# Designing a minibinder for a NifU family Fe-S cluster assembly protein

The target is a bacterial SUF system NifU family Fe-S cluster assembly protein.

Target sequence: MDRHPDPDRAGGVPGAASPETPPLSSLFQQLVLEHYKKPRNRGELPGADVDVRMNNPSCGDTVRLQLRFDSDRIAEARFLGDGCSISQASVSMMTQVLEGKTVAEARGLIERMKAMMRGDADAARDKALGDLRALAGVHRFPVRVRCALLGWNALEEALRQAFG

Starting binder: SDEEEMIRLLGLFYDMLDAYREYRKQGLTDRVLRMLNDIYEGMVRLRDETESEYLREEAIEHIRMLMDLRAEMEEEAAAQ

Predicted structure:
Amino acid sequence: MDRHPDPDRAGGVPGAASPETPPLSSLFQQLVLEHYKKPRNRGELPGADVDVRMNNPSCGDTVRLQLRFDSDRIAEARFLGDGCSISQASVSMMTQVLEGKTVAEARGLIERMKAMMRGDADAARDKALGDLRALAGVHRFPVRVRCALLGWNALEEALRQAFG
Amino acid sequence: SDEEEMIRLLGLFYDMLDAYREYRKQGLTDRVLRMLNDIYEGMVRLRDETESEYLREEAIEHIRMLMDLRAEMEEEAAAQ
């Protein structure tokens, strides 16, 4: 590994704290591939408290997100839809990280995910995002940013419907 | 730069995954395998030419991942 400032970290400015560039590790691509091939929590949720549908107007991708709450916590999340590899992997990872989270925590995760999609390096390293950090590189592809956020927009709407 | 080339190849990887999904419905064809091979060749070039040890190591690991994915795609195609 290069011992001088990593070009990703430096952006051409050595020695200063700077935002990390998106992760280039093959481990992140393998995580995206795994969630795309074997999505978690895909299916219907009988007795859901909210049921939200969203589409990406740019490509016609769709997501349907169903949530069940236990008080102010997300007890269960399921999704369906037809979409690109990034949107499906993003929603799959989202449903896992939401497990057991409060509404406030889920809203915080929405903001961290949006920040990561804008290129915020702190968000890209935030352990609260878990496997979603594998999507940090997507900000370099503006069309894919909308794909990555589709499920998150559905989550934001679902929380608005249930809790305002 | 070599970092920009790696990022470009990763974008093509996402495009290839989308093409693979569409073409699985219609019978996987040579187009998807050509996209995979183009990405593979780009990673090989990066491995051989980059001065960055970090990027060289990541290119090597991506090459391994692409070879595994290719084998999987070929097995699926043969089973159809």

All structures and effects on binding described here are computed predictions, not measurements.

## 1. R21->Q

Binder R21, on helix 1, lies against target Y36, forms a salt bridge with D82 and hydrogen bonds to the G83 backbone. How does R21->Q compare with the starting baseline?

Predicted affinity is about the same, and the change is not kept. Q21 loses the salt bridge but retains the contacts with target Y36 and G83, suggesting that a long hydrogen bond donor can serve here without a charge.

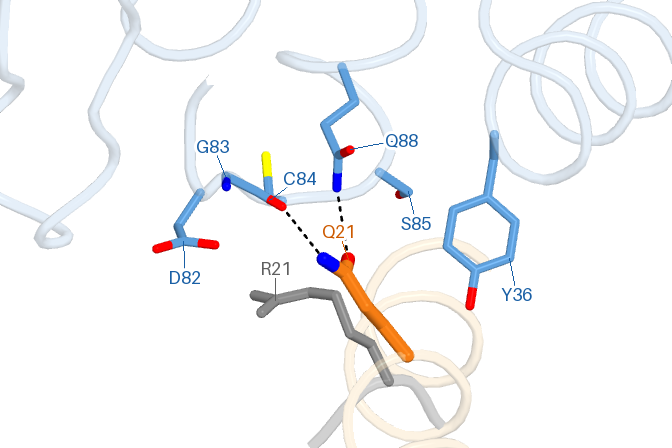
R21->Q beside target Y36, D82 and G83, with the old side chain gray, the new one orange and target residues blue. These views use one predicted model apiece and draw its polar contacts as dashes; the description keeps to bonds found in a majority of the models.

## 2. L10->M

Binder L10, on helix 1, rests against target L24 and Q29. What does L10->M do?

The calculation has no clear preference, so the baseline stays. M10 touches the same residues, while binder Y14 gains packing with target Q29 and loses a backbone hydrogen bond to R144. A more flexible nonpolar side chain appears to offer no net gain.

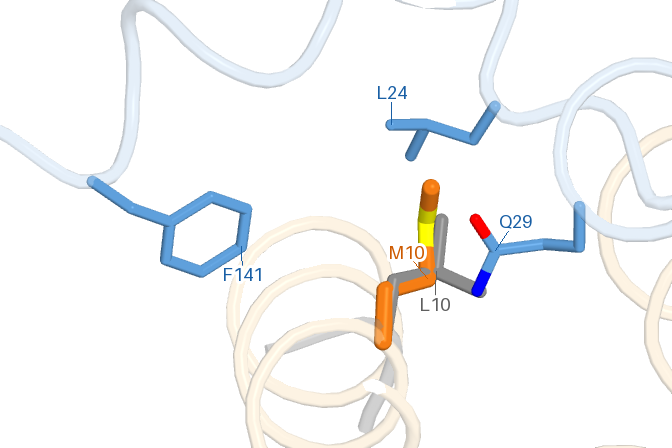
L10->M with target L24, Q29 and F141.

## 3. Y14->D and E72->D

Binder Y14, on helix 1, sits against target I86 and F141, hydrogen bonds to Q29 and has a backbone hydrogen bond with R144. Binder E72, on helix 3, pairs with target K37. What if both become aspartate?

Predicted affinity decreases sharply, and the mutant is discarded. It cannot be placed reliably on the target, so its contacts are unknown. Replacing an aromatic ring with a small charged group beside nonpolar residues is probably costly, although E72->D may contribute.

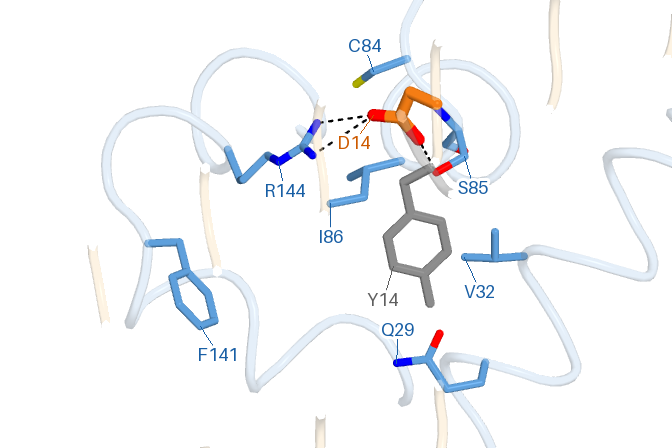
Y14->D with target Q29, I86, F141 and R144.

## 4. R21->L and E53->D

Binder R21 contacts target Y36, D82 and G83, whereas binder E53, on helix 3, has no stable target partner. How do R21->L and E53->D fare together?

The mutant is predicted to bind worse and is dropped. L21 touches target Y36 and C84, D53 still has no partner, and binder L17 loses its backbone hydrogen bond to Y36. Unlike glutamine, leucine cannot donate a side-chain hydrogen bond to G83. That is a plausible cause, though the changes are not separated.

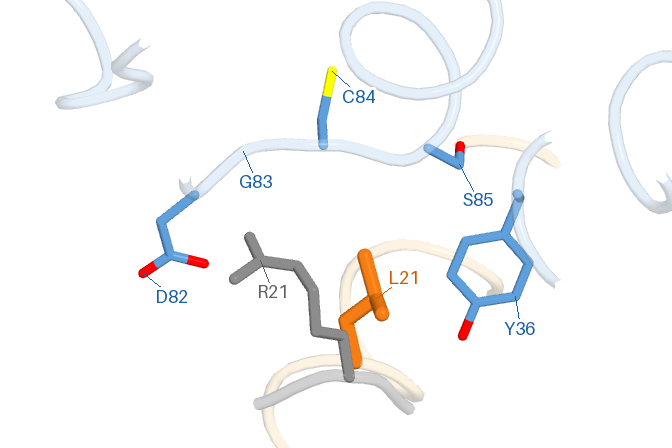
R21->L near target Y36, D82, G83 and C84.

## 5. D18->E and E72->D

Binder D18, on helix 1, touches target C84, hydrogen bonds to the backbone and side chain of S85, and pairs with R144. Binder E72 pairs with target K37. What follows from D18->E and E72->D?

The calculation strongly disfavors the pair, and the baseline stands. No dependable bound structure emerges. Both charges are preserved, so length probably matters: glutamate may overshoot the network around S85, aspartate may fall short of K37, or both.

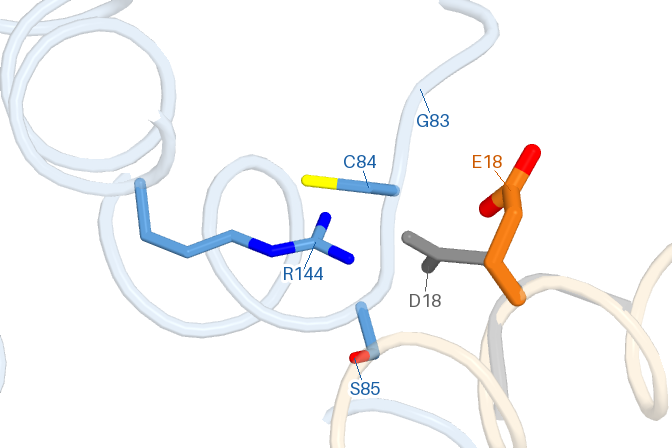
D18->E with target C84, S85 and R144.

## 6. L10->I

The baseline still has L10 against target L24 and Q29. What is the effect of L10->I?

Predicted affinity increases, and this mutant becomes the baseline. I10 has the same partners, and binder H62 stops packing against target Q29, so the contacts do not explain the gain. Isoleucine branches closer to the backbone than leucine or methionine and may simply fit this space better.

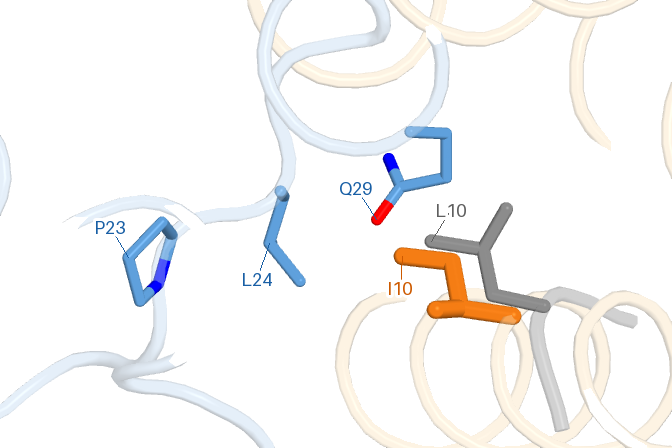
L10->I beside target P23, L24 and Q29.

## 7. M65->I

Binder M65, on helix 3, lies across target Q29 and Q30. How does M65->I compare?

It is disfavored by the calculation, so M65 stays. I65 touches target S26 and Q30 but not Q29, which also loses contact with binder I10. Binder F13 and H62 gain contacts with target L33 and Q29, respectively, without making up the difference. Methionine's longer reach may suit this stretch of target helix.

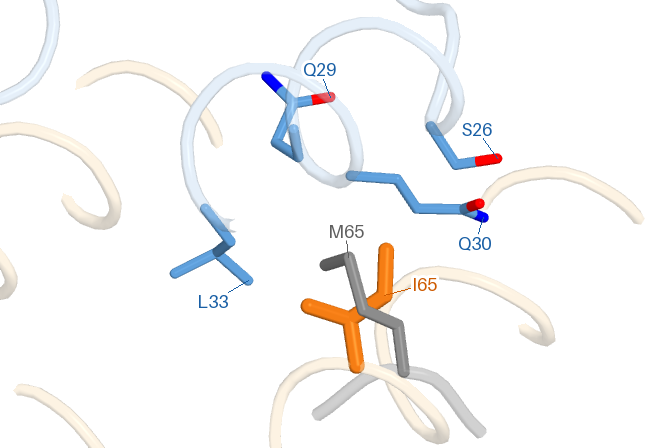
M65->I with target S26, Q29, Q30 and L33.

## 8. Y20->H and I60->T

Neither binder Y20, on helix 1, nor I60, on helix 3, touches the target consistently. What happens with Y20->H and I60->T?

The mutant is predicted to bind better, and both changes enter the baseline. H20 rests against target Y36 and hydrogen bonds to it, while binder R21 gains a backbone hydrogen bond to the same residue. T60 makes no lasting target contact. Histidine's compact polar ring is the likelier contributor, but an indirect effect of T60 remains possible.

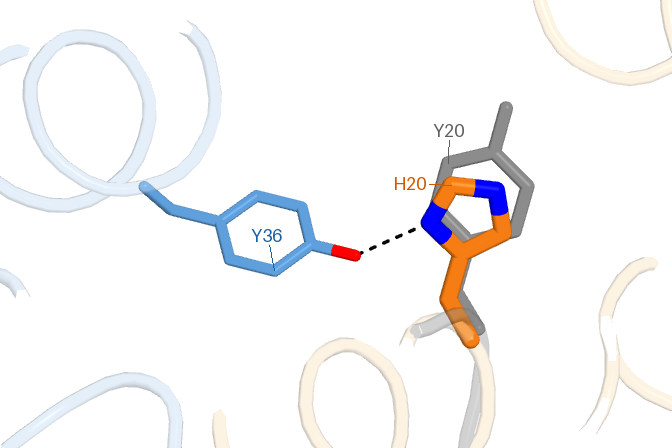
Y20->H next to target Y36.

## 9. M6->W and E58->D

Binder M6, on helix 1, touches target L24. Binder E58, on helix 3, touches target S25 and hydrogen bonds to the S26 backbone. What comes of M6->W with E58->D?

Predicted binding is essentially unchanged, and neither is kept. W6 hydrogen bonds to the L24 backbone, and D58 adds packing and a hydrogen bond with S26. Among other shifts, binder I10 loses target L24, and binder F13 and H62 lose interactions with Q29. Gains and losses may cancel.

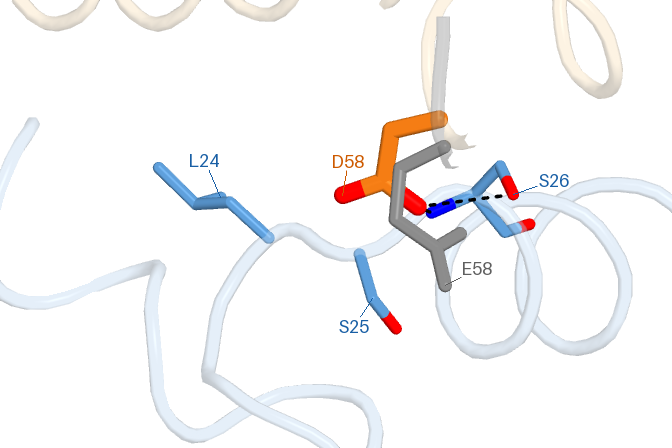
E58->D alongside target L24, S25 and S26.

## 10. R21->N and E61->H

Binder R21 engages target Y36, D82 and G83, close to the like charge of target R42. Binder E61, on helix 3, only grazes target S26. How do R21->N and E61->H fare?

Predicted affinity decreases, leaving the baseline in place. N21 keeps Y36 but loses D82 and G83, and binder H20 loses its packing with Y36. H61 remains peripheral. Asparagine may be too short for the G83 bond that glutamine makes, though H61 could also matter.

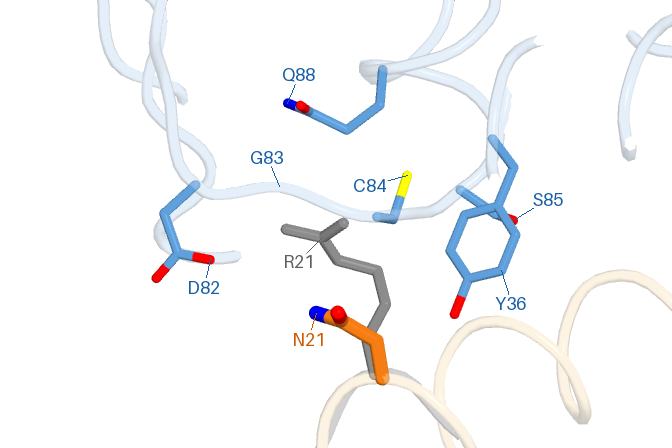
R21->N with target Y36, D82 and G83.

## 11. D15->A and R21->Y

Binder D15, on helix 1, forms a salt bridge with target R144, while binder R21 spans target Y36, D82 and G83. What do D15->A and R21->Y do?

The calculation disfavors them, and both are dropped. A15 hardly reaches R144, and binder Y14 loses its backbone hydrogen bond there. Y21 retains Y36 and hydrogen bonds to D82 but, like leucine and asparagine, misses G83. Losses at either position could explain the result.

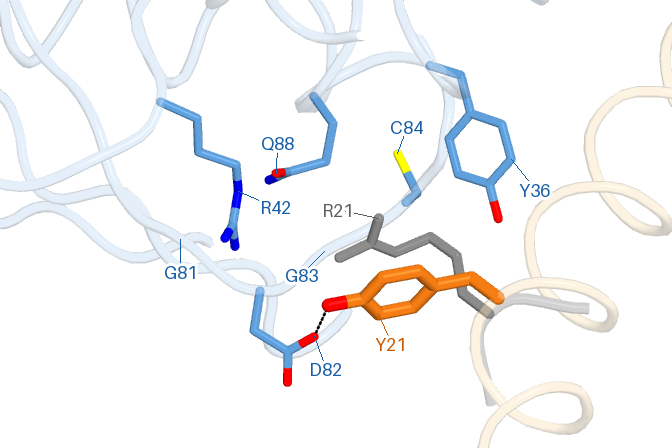
R21->Y among target Y36, R42, D82 and G83.

## 12. Y14->F and E61->H

Binder Y14 contacts target I86, F141 and R144 and hydrogen bonds to Q29. Binder E61 skims target S26. What is the result of Y14->F with E61->H?

This mutant is predicted to bind worse and is set aside. F14 lies against target F28, Q29, V32 and I86, losing F141 and the Q29 hydrogen bond. Binder H20 also loses packing with target Y36. The tyrosine hydroxyl may help position the ring. H61 still only skims S26, but both mutants carrying it are disfavored, so it may share responsibility.

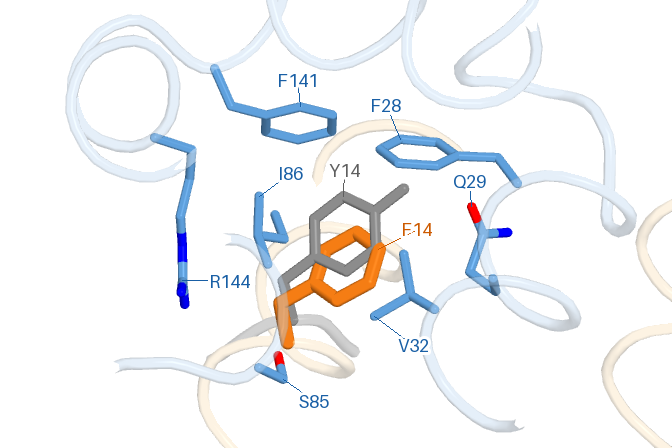
Y14->F with target F28, Q29, V32, I86 and F141.

## 13. I7->S and M65->F

Binder I7, on helix 1, nestles against target L24, R140 and F141. Binder M65 now touches target Q29, Q30 and L33. What happens with I7->S and M65->F?

Predicted affinity decreases, so neither is retained. S7 makes only faint contact with R140 and F141, whereas F65 keeps methionine's partners. Binder L17 and H20 also lose contacts with target Y36. The missing nonpolar bulk at position 7 is a likely cost, although the larger F65 might shift the binder.

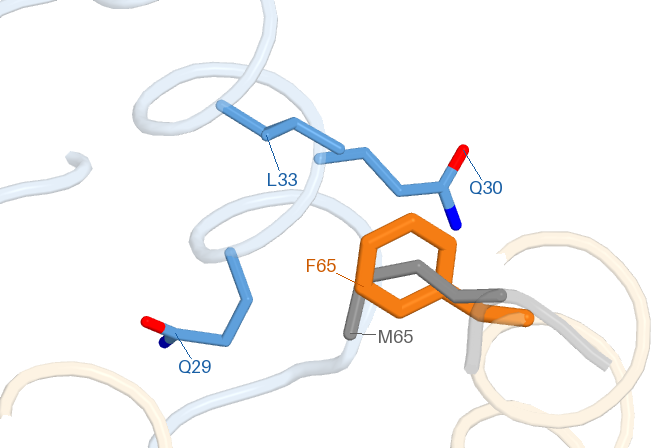
M65->F beside target Q29, Q30 and L33.

## 14. H20->Y and E76->K

Binder H20 touches and hydrogen bonds to target Y36, while binder E76 has no regular target partner. How do H20->Y and E76->K compare with the baseline?

They are disfavored by the calculation and discarded. Y20 scarcely meets Y36, and K76 finds no partner. Binder L17 gains contacts with target L33 and Y36, apparently too little to compensate. This supports a role for histidine in mutant 8, though a second change again prevents a clean test.

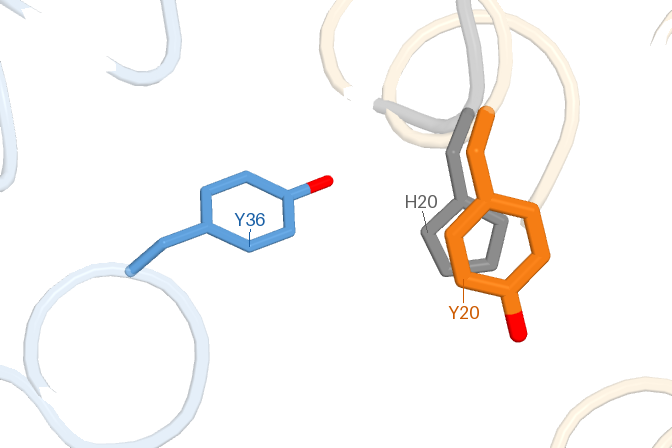
H20->Y beside target Y36.

## 15. I7->V and D15->S

Binder I7 contacts target L24, R140 and F141, and binder D15 pairs with target R144. What is the effect of I7->V with D15->S?

The mutant is predicted to bind worse, and the baseline holds. V7 retains only F141, while S15 trades the salt bridge for a hydrogen bond. Binder Y14 loses its backbone bond to R144, and binder H20 its packing with target Y36. As in mutant 13, a smaller residue 7 may leave its site underfilled, though S15 may contribute.

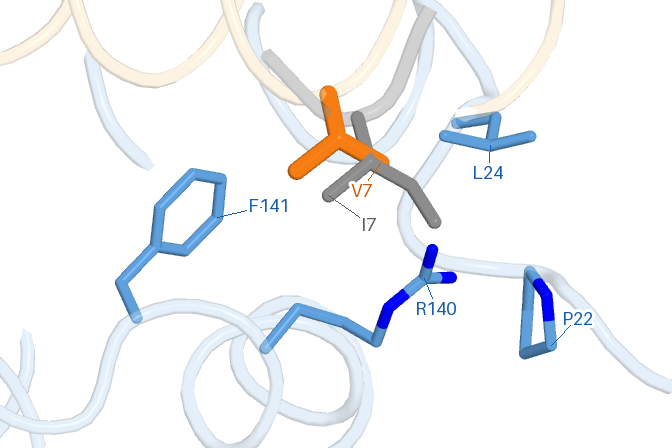
I7->V with target L24, R140 and F141.

## 16. H20->L and E72->N

Binder H20 engages target Y36, and binder E72 forms a salt bridge with target K37. What follows from H20->L and E72->N?

Predicted affinity decreases, and both changes are dropped. Neither new residue holds a target contact, and binder L17 loses packing with Y36. Leucine lacks histidine's hydrogen bonding groups, and asparagine lacks glutamate's charge and reach, so either or both could be responsible.

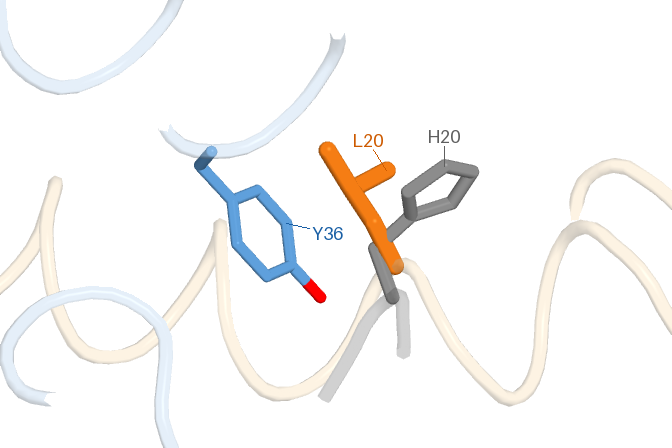
H20->L near target Y36.

## 17. M6->K and D15->S

Binder M6 rests on target L24, and binder D15 pairs with target R144. How do M6->K and D15->S fare?

The calculation favors this mutant, which becomes the baseline. K6 reaches target T21 as well as L24, while S15 only brushes R144. Binder E3 gains a salt bridge with target R140, and binder F13 meets target V32. Binder Y14 exchanges its hydrogen bond to target Q29 for one to the V138 backbone. Binder I7 and I10 lose target L24 and Q29, respectively.

Helix 1 appears to settle differently, perhaps helped by lysine's long chain lying along the target loop. Neither change is tested alone, and D15->S also occurs in a disfavored mutant, so the credit goes to the pair.

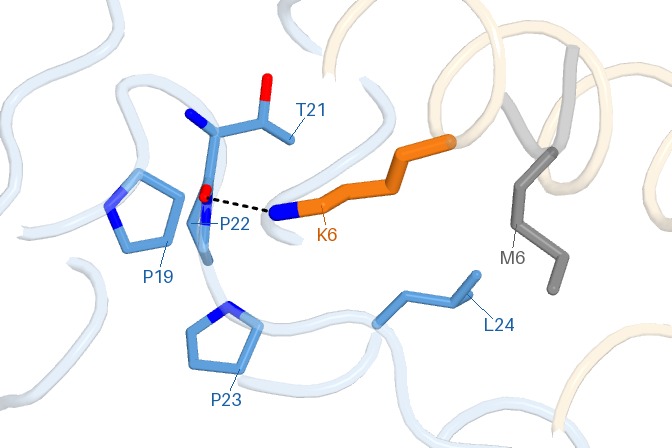
M6->K with target T21, P22, P23 and L24.

## What this target wants from a binder

The best design carries M6->K, L10->I, D15->S, Y20->H and I60->T, and is predicted to bind far better than the starting binder.

Final binder: SDEEEKIRLIGLFYSMLDAHREYRKQGLTDRVLRMLNDIYEGMVRLRDETESEYLREEATEHIRMLMDLRAEMEEEAAAQ

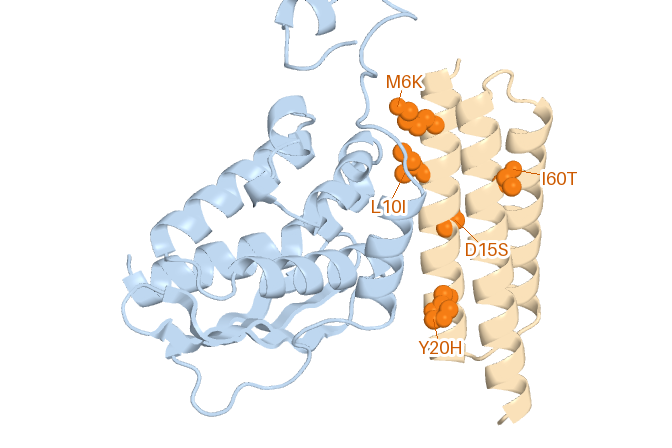
The final complex, with the target pale blue, the binder pale orange and side chains that differ from the start as orange spheres.

The predictions favor an interface carried mainly by binder helix 1. Isoleucines at 7 and 10 cover the patch formed by target L24, R140 and F141, flanked by binder E3 and K6. Tyrosine at 14 supplies a ring for target I86 and F141 and a hydroxyl for hydrogen bonding.

Farther along, the preferred side chains are polar: aspartate at 18 for target S85 and R144, histidine at 20 for Y36, and arginine or glutamine at 21 to reach the G83 backbone. On binder helix 3, the predictions favor keeping methionine at 65 against target Q29 and Q30, and glutamate at 72 opposite K37. The salt bridges from binder positions 15 and 21 each appear dispensable in some settings.

The calculations argue against shrinking residue 7, replacing Y14 or H20, placing isoleucine at 65, or using a residue at 21 that misses G83. The largest predicted losses come when E72->D accompanies Y14->D or D18->E. Most of these preferences rest on paired changes, so the evidence is most direct at binder positions 10, 21 and 65.